# Side-chain swaps in a nanobody against a Bacteroidota endonuclease

The nanobody covered a patch of a Bacteroidota endonuclease made of exposed β-strands and the helix and loop beside them. The strands offered hydrophobic side chains and backbone groups available for hydrogen bonding, while charged residues lay along the border.

Target sequence: MSEQQPYTVYALESESSGMLYIGFTEDVTRRLREHNAGKSKFTKGYRPWKLVYTEVVFGRKEARNREKFLKTSSGKKWLKEILKDGPIVQGIPASSADRE

Starting nanobody: QVQLVESGGGLVQAGGSLRLACIASGRTSILGVMAWFRQAPGKEREFVAAISREGNSAYYGESVKGRFTISRDNAKNTVYLQMNRLKPEDTAVYFCAALRPYEVNVTTPSAYAFWGQGTQVTVSS

Predicted starting complex, target first:
Amino acid sequence: MSEQQPYTVYALESESSGMLYIGFTEDVTRRLREHNAGKSKFTKGYRPWKLVYTEVVFGRKEARNREKFLKTSSGKKWLKEILKDGPIVQGIPASSADRE
Amino acid sequence: QVQLVESGGGLVQAGGSLRLACIASGRTSILGVMAWFRQAPGKEREFVAAISREGNSAYYGESVKGRFTISRDNAKNTVYLQMNRLKPEDTAVYFCAALRPYEVNVTTPSAYAFWGQGTQVTVSS
């Protein structure tokens, strides 16, 4: 129980094609950089990628199970519904423009 | 906008149990990880426990492992903290919090966008 560590289940959207890529990692910032640097053959042809969803779960098994669900048609439908309202922007500066 | 309201705090003898609840209202569809933090007088807020969006995985602070259980009922927009075998050092104001979308640092208070007002738990010896 105490050995469960956080993992990030994430979704990237291709800016060039709109394609979704779903994965999990312990370090989503580094992994996004790797995808956009062309370090993965699955994703290099659809660069650039933007991070559109993250979800933290606890334990590698739980991360893999959640990743598998999001890759299904039901999971993708759920994800699209969640994303239709866009990200929630916190701490917006007084002038516009610079939200994640 | 999300509002979080805690309840269930009170005075209890050492060795006893309490169950805290945190009810979310407003735009709850954006909620993912939920957590409990606590703050004793003169101390910084301390991470207690976090629960995944689906409620099927949890992560606990070192000092509460094996004694506290976090759970959630998404149909009721409610997160619970079952606190067993309470000790005087568990005395604190307990806060419910919601992790910011896209945030990953679950033990860090600055990663949380929405906070309740807190509920006092006092454990007497």

Numbering is sequential along each chain and follows no antibody scheme. All structures and binding changes here were predicted by computation, and none was observed in an experiment.

At the start, binder A50, S52, S57, Y59 and V106 surrounded target F58. Binder V33 and V104 lay against target V56, and binder E54 formed a salt bridge with target R66. Each mutant was built on and compared with the best design so far, called the reference.

## R27P and I30V

This pair of CDR1 swaps left computed binding about the same. Binder position 27 had no stable contact as either arginine or proline. The smaller V30 settled against target I88 in a shifted pose, whereas I30 had had no regular partner, but this brought no net benefit. The starting design remained the reference.

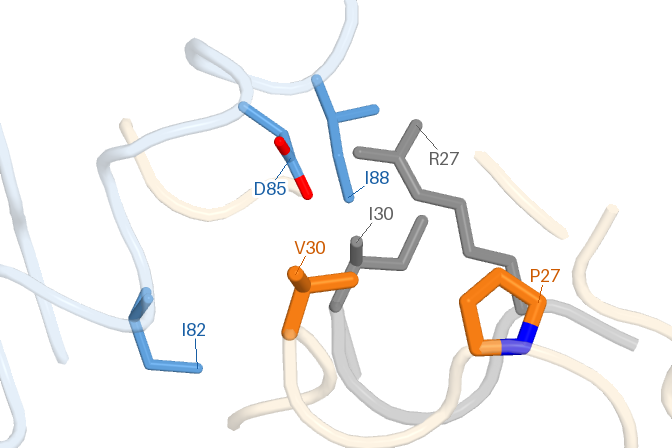
I30V and R27P near target I82, D85 and I88, with old side chains gray, new ones orange and target residues blue. Throughout, dashed lines are the polar contacts of just the one model drawn; some don't hold up in repeat predictions, and the text doesn't count them.

## Y59N and V106R

Predicted affinity was lower with Y59N in CDR2 and V106R in CDR3. Binder Y59 had rested on target Q4, P6 and F58, and the short asparagine held none of them. Binder R106 still met target F58, but the nanobody took a different pose. Losing the ring or placing a charge beside the phenylalanine could each have been costly. Both swaps were dropped.

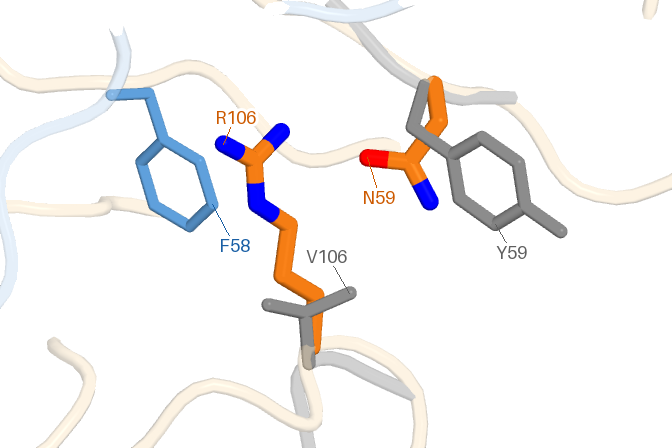
Y59N and V106R at target F58, with the old binder laid onto the new pose.

## R53L and R100P

R53L in CDR2 and R100P in CDR3 made no appreciable difference to predicted affinity. Binder L53 stayed against target E55, reached target W78 and removed a close approach of like charges with target R66. Binder P100 gave up the arginine's faint touch on target Q90.

The pose shifted, adding hydrogen bonds from binder R27 to the backbone of target D85 and from the backbone of binder P101 to target T54, while binder S52 left target V57. These changes may have offset one another, and the reference stood.

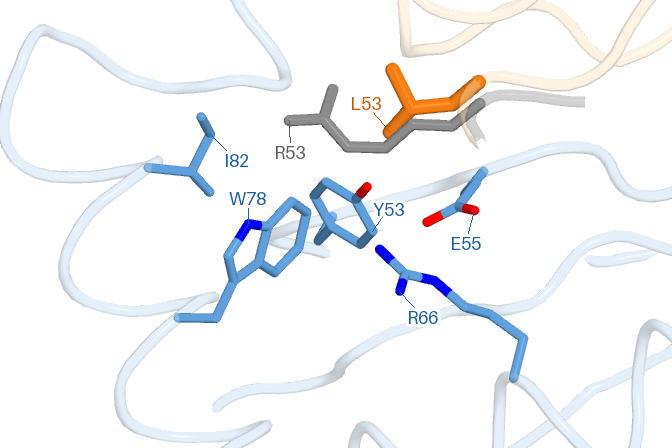
R53L among target Y53, E55, R66, W78 and I82.

## G32N and F114L

Combining G32N in CDR1 with F114L in CDR3 gave a predicted gain. Binder G32 had made no lasting contact, but N32 hydrogen-bonded to the backbone of target T54 and leaned on target E55. An asparagine amide is well suited to pairing with exposed strand backbone.

Neither residue at binder position 114 engaged the target consistently, and binder S52 lost target V57 as the pose moved. The new hydrogen bond was the likelier explanation, although it was not tested alone. This mutant became the reference.

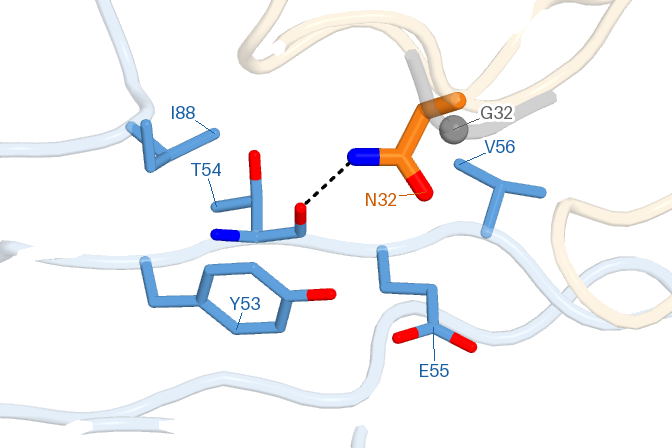
G32N beside target Y53, T54, E55 and V56.

## S52V and A58I

These CDR2 swaps produced a large predicted loss. Binder S52 had sat against target F58, and binder A58 had grazed target Q4 and F58. The mutant could not be placed reliably, so its contacts were unknown. Both replacements were bulkier and β-branched, and may have crowded the loop. Neither was kept.

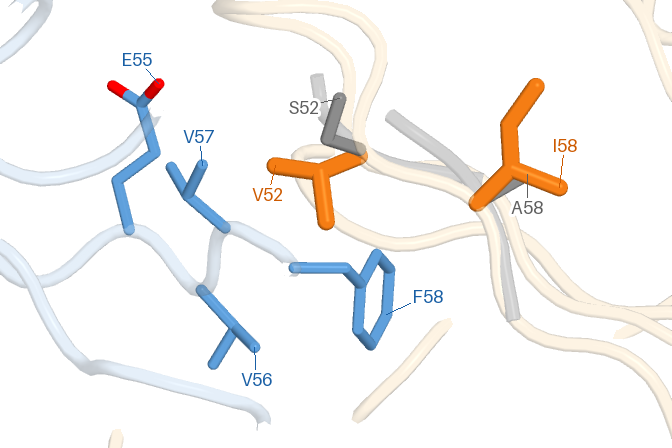
S52V and A58I near target V56, V57 and F58, with the mutant laid onto the reference pose.

## I30S and N32G

Computed binding went down when CDR1 received I30S and N32G. Restoring glycine removed the hydrogen bond to target T54 and the contact with target E55. Binder I30 had only brushed target I88 and G91, and S30 brushed target I92 instead. In the shifted pose, binder S52 regained target V57, while binder R53 moved away from target W78 and R66. The result supported a role for N32, though I30S may have contributed. The reference was unchanged.

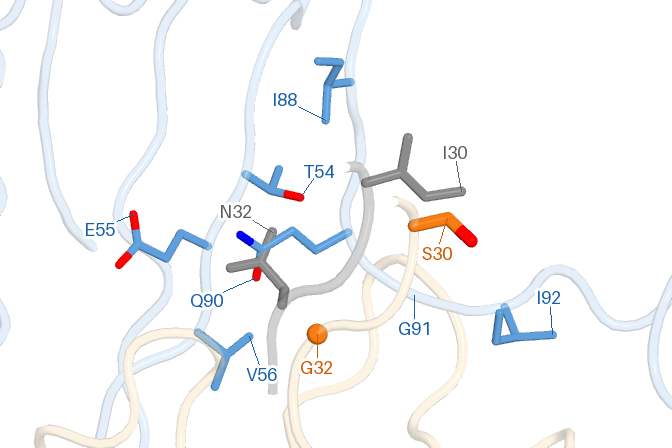
N32G and I30S near target T54, E55, I88, G91 and I92.

## R27S and V33T

Predicted affinity was higher with R27S and V33T, both in CDR1. Binder S27 lost the arginine's marginal contact with target D85. Binder T33, similar in size to valine but more polar, only skimmed target V56 and F58, where V33 had packed. Binder S52 also loosened from target F58. These reduced contacts did not explain the gain. Both swaps were carried into the new reference.

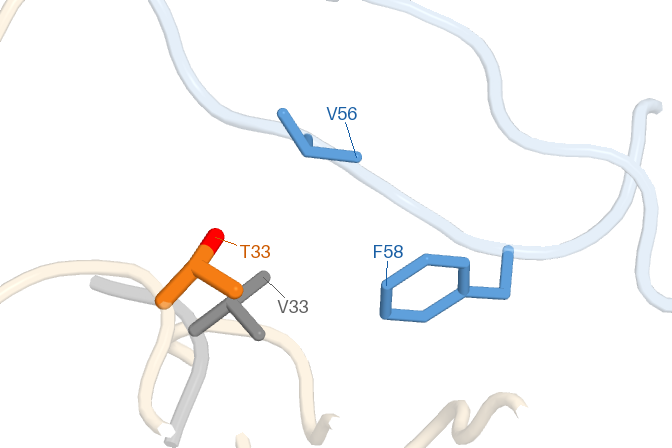
V33T next to target V56 and F58.

## L31I and S52T

Computed binding fell sharply with L31I in CDR1 and S52T in CDR2. Binder L31 had had no regular target partner, and S52 had lain lightly against target V56, V57 and F58. No dependable pose emerged for the mutant. Threonine retained the hydroxyl and added only a methyl group, so, as with valine, branching at position 52 was a plausible problem. L31I could not be cleared, and both were discarded.

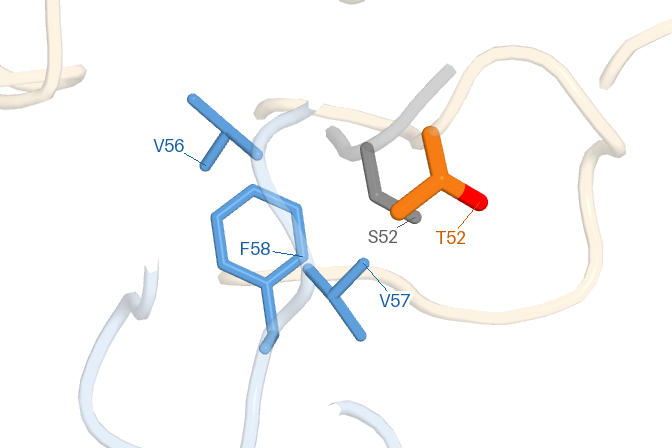
S52T facing target V56, V57 and F58.

## P101Y and L114A

The CDR3 pair P101Y and L114A brought a predicted loss. Binder P101 had rested on target V89, while the tyrosine lay against target Y53 and I88 instead. Binder L114 packed on target I92 in the current reference, and alanine no longer did. Losing that hydrophobic contact, or proline's restraint on the loop, may have outweighed the new packing. The reference was retained.

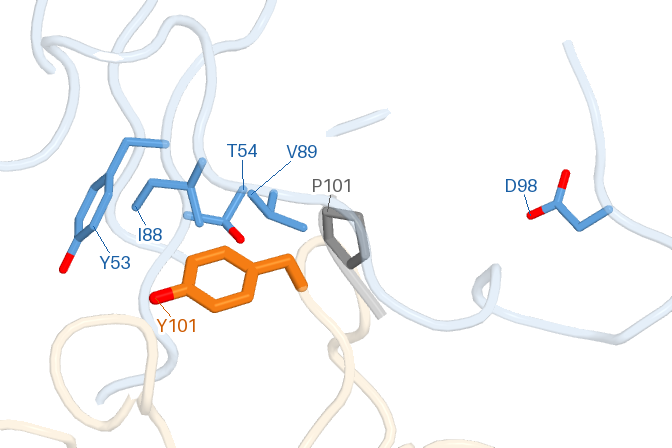
P101Y near target Y53, I88 and V89.

## I30T and S57N

A large predicted loss followed I30T in CDR1 and S57N in CDR2. Binder position 30 moved from target V89 to I88 and became more polar beside this hydrophobic stretch. Binder N57 preserved the serine's packing on target F58 and its hydrogen bond to that residue's backbone, but lost target E62.

The pose shifted, taking binder R53 away from target R66 and binder Y102 off target V52 and Y53. The disruption thus reached CDR3, and either swap could have caused it. Neither was adopted.

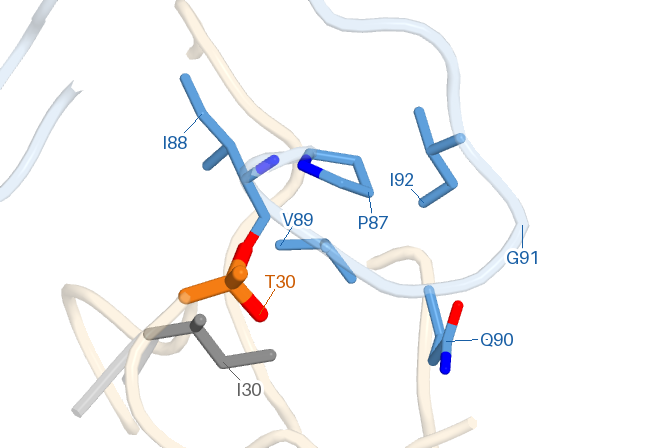
I30T beside the target loop containing I88, V89 and Q90.

## N32S and Y59R

N32S in CDR1 with Y59R in CDR2 lowered predicted affinity. Binder S32 only grazed target T54 and E55, apparently too short to make the asparagine's backbone hydrogen bond. Binder R59 kept target F58 but lost target Q4, and binder Y102 again left target V52 and Y53. This fitted a preference for asparagine at 32, without excluding a cost from the arginine. The reference stayed.

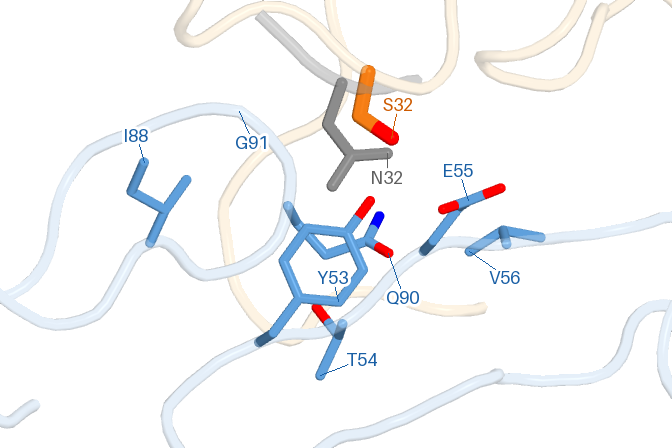
N32S near target Y53, T54 and E55.

## S52I and L114E

With S52I in CDR2 and L114E in CDR3, computed binding went far down. The model found no convincing placement for the mutant. Isoleucine put another branched side chain where serine had lightly touched target V56, V57 and F58, and glutamate put a charge where leucine had met target I92. Either could have been a poor fit, and both were set aside.

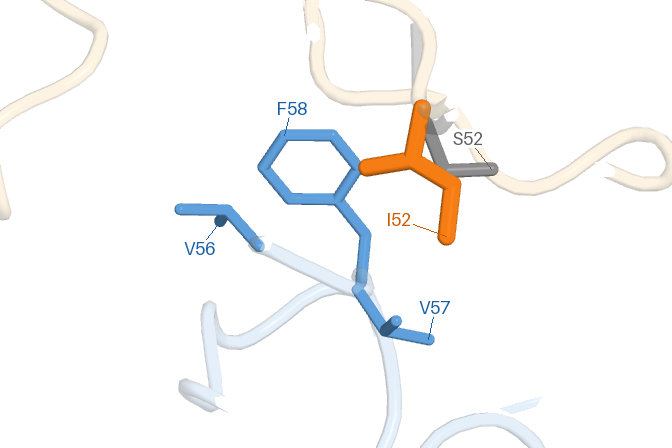
S52I at target V56, V57 and F58, with the mutant laid onto the reference pose.

## R53H and Y102T

Predicted affinity was much lower for R53H in CDR2 together with Y102T in CDR3. Binder H53 kept target E55 and W78 and avoided the like-charge approach to target R66. Binder Y102 had stretched across target L51, V52, Y53 and T54, with its backbone hydrogen-bonded to T54. Threonine retained only glancing contact with target L51 and T54.

In the shifted pose, the backbone of binder P101 bonded to target T54, and binder E54 drew away from the similarly charged target E55. Loss of the broad aromatic surface probably mattered more than these compensations. The mutant was dropped.

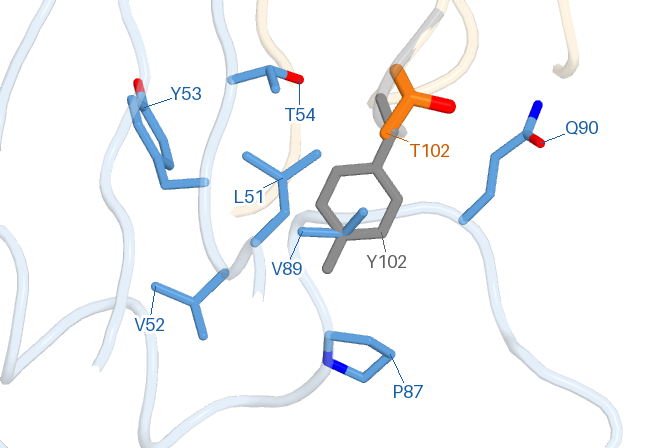
Y102T over target L51, V52, Y53 and T54.

## I30H and A58L

I30H in CDR1 and A58L in CDR2 gave a large predicted loss. Binder H30 exchanged target V89 for I88 and hydrogen-bonded to the backbone of target I82. Binder L58, like alanine, hardly met target Q4 and F58.

Binder T33 gained a hydrogen bond to the backbone of target V56, and binder L99 packed against that valine. However, binder Y102 lost target V52 and Y53, and binder V104 lost target T8. The added bonds seemed not to make up for poorer CDR3 packing, and the reference held.

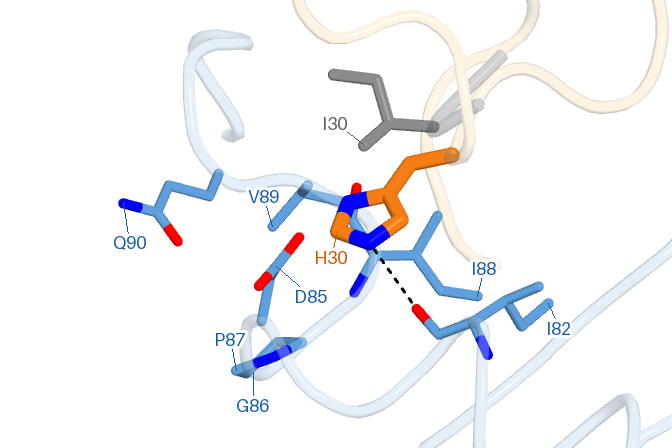
I30H near target I82, I88 and V89.

## A50P and S52I

Computed binding dropped steeply with these CDR2 swaps. Binder A50 had packed against target F58, with S52 close by, and the mutant had no trustworthy pose. Proline removes a backbone NH and could have disturbed the binder's own strand, while isoleucine again added branching at 52. Neither swap went forward.

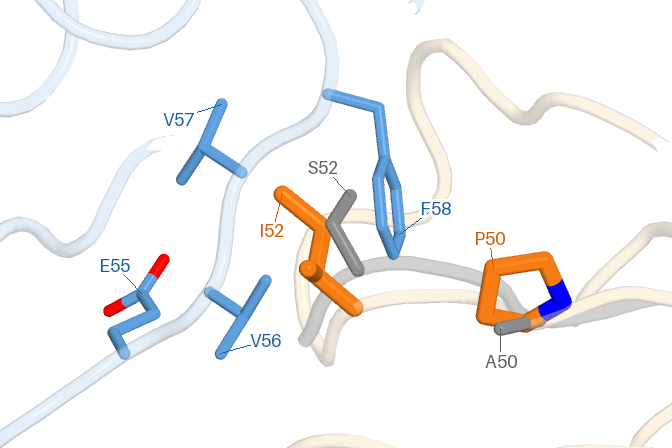
S52I and A50P near target V56, V57 and F58, with the mutant laid onto the reference pose.

## Y59Q and L99V

Computed binding went up with Y59Q in CDR2 and L99V in CDR3. Binder Q59 kept target F58 and released target Q4. Being longer than asparagine and, unlike arginine, uncharged, glutamine may have suited the ring better than either. Binder position 99 traded a light touch on target V56 for light touches on target V89 and I92.

Binder R53 gained a hydrogen bond to target Y53, and binder V104 gained packing on target V56. Meanwhile, binder N32 left target E55, and binder Y102 lost its packing and backbone hydrogen bond at target T54. Neither swap could be credited separately, and together they made the new reference.

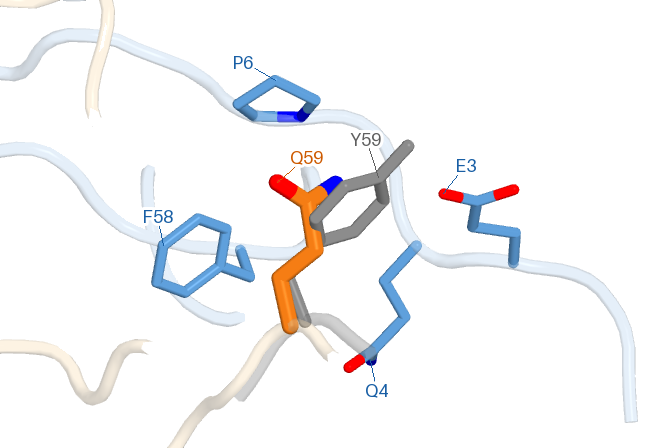
Y59Q near target Q4, P6 and F58.

## S57E and L114K

S57E in CDR2 plus L114K in CDR3 led to a large predicted loss. The mutant's pose was too uncertain to interpret. Binder S57 had bonded to the backbone of target F58 and sat against target E62, which might have repelled a glutamate. Lysine replaced the hydrophobic partner of target I92 with a charged one. Both swaps were left out.

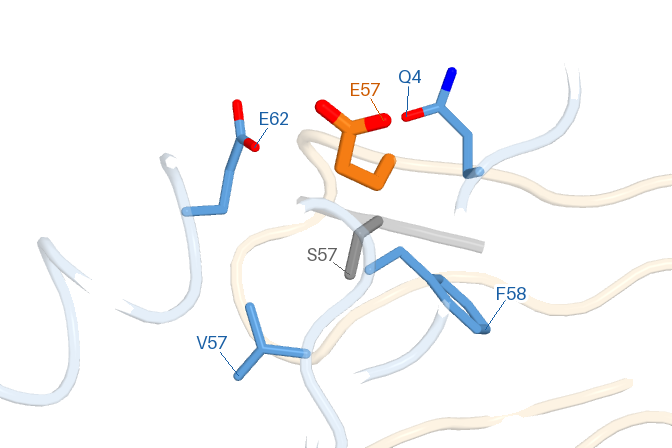
S57E near target V57, F58 and E62.

## The resulting design

The best design was the Y59Q and L99V mutant, which also carried R27S, G32N, V33T and F114L. Its predicted affinity was much higher than that of the starting nanobody, and its interface was modelled with confidence.

Final nanobody: QVQLVESGGGLVQAGGSLRLACIASGSTSILNTMAWFRQAPGKEREFVAAISREGNSAQYGESVKGRFTISRDNAKNTVYLQMNRLKPEDTAVYFCAAVRPYEVNVTTPSAYALWGQGTQVTVSS

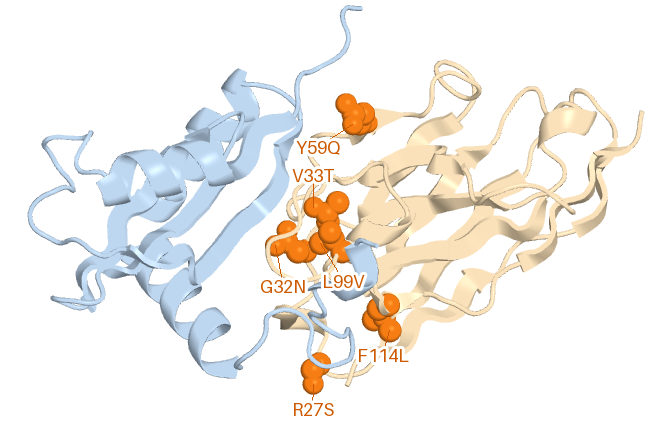
The whole final complex, with the target pale blue, the binder pale orange and side chains that differ from the start shown as orange spheres.

## What this target wants from a binder

The predictions favored short polar side chains that reached the target's strand backbone: binder N32 at target T54 and binder S57 at target F58. Binder A50, Q59 and V106 also packed around target F58. Binder V104 covered target T8 and V56, and the aromatic Y102 covered target L51 and V52. At the charged border, binder E54 paired with target R66, while binder R53 met target Y53, E55 and W78.

Along the target loop, the predictions favored nonpolar partners: binder I30 and P101 at target I88 and V89, L114 at target I92, and A113 at target P93.

Because swaps came in pairs, the cautions were inferences. Computed binding fell most consistently with branched residues at binder 52, larger ones at 57 or 58, polar ones at 30, smaller ones at 32, and alanine or a charge at 114. Mutants that pulled binder Y102 off target V52 and Y53 also fared worse in the model, even when they added hydrogen bonds elsewhere.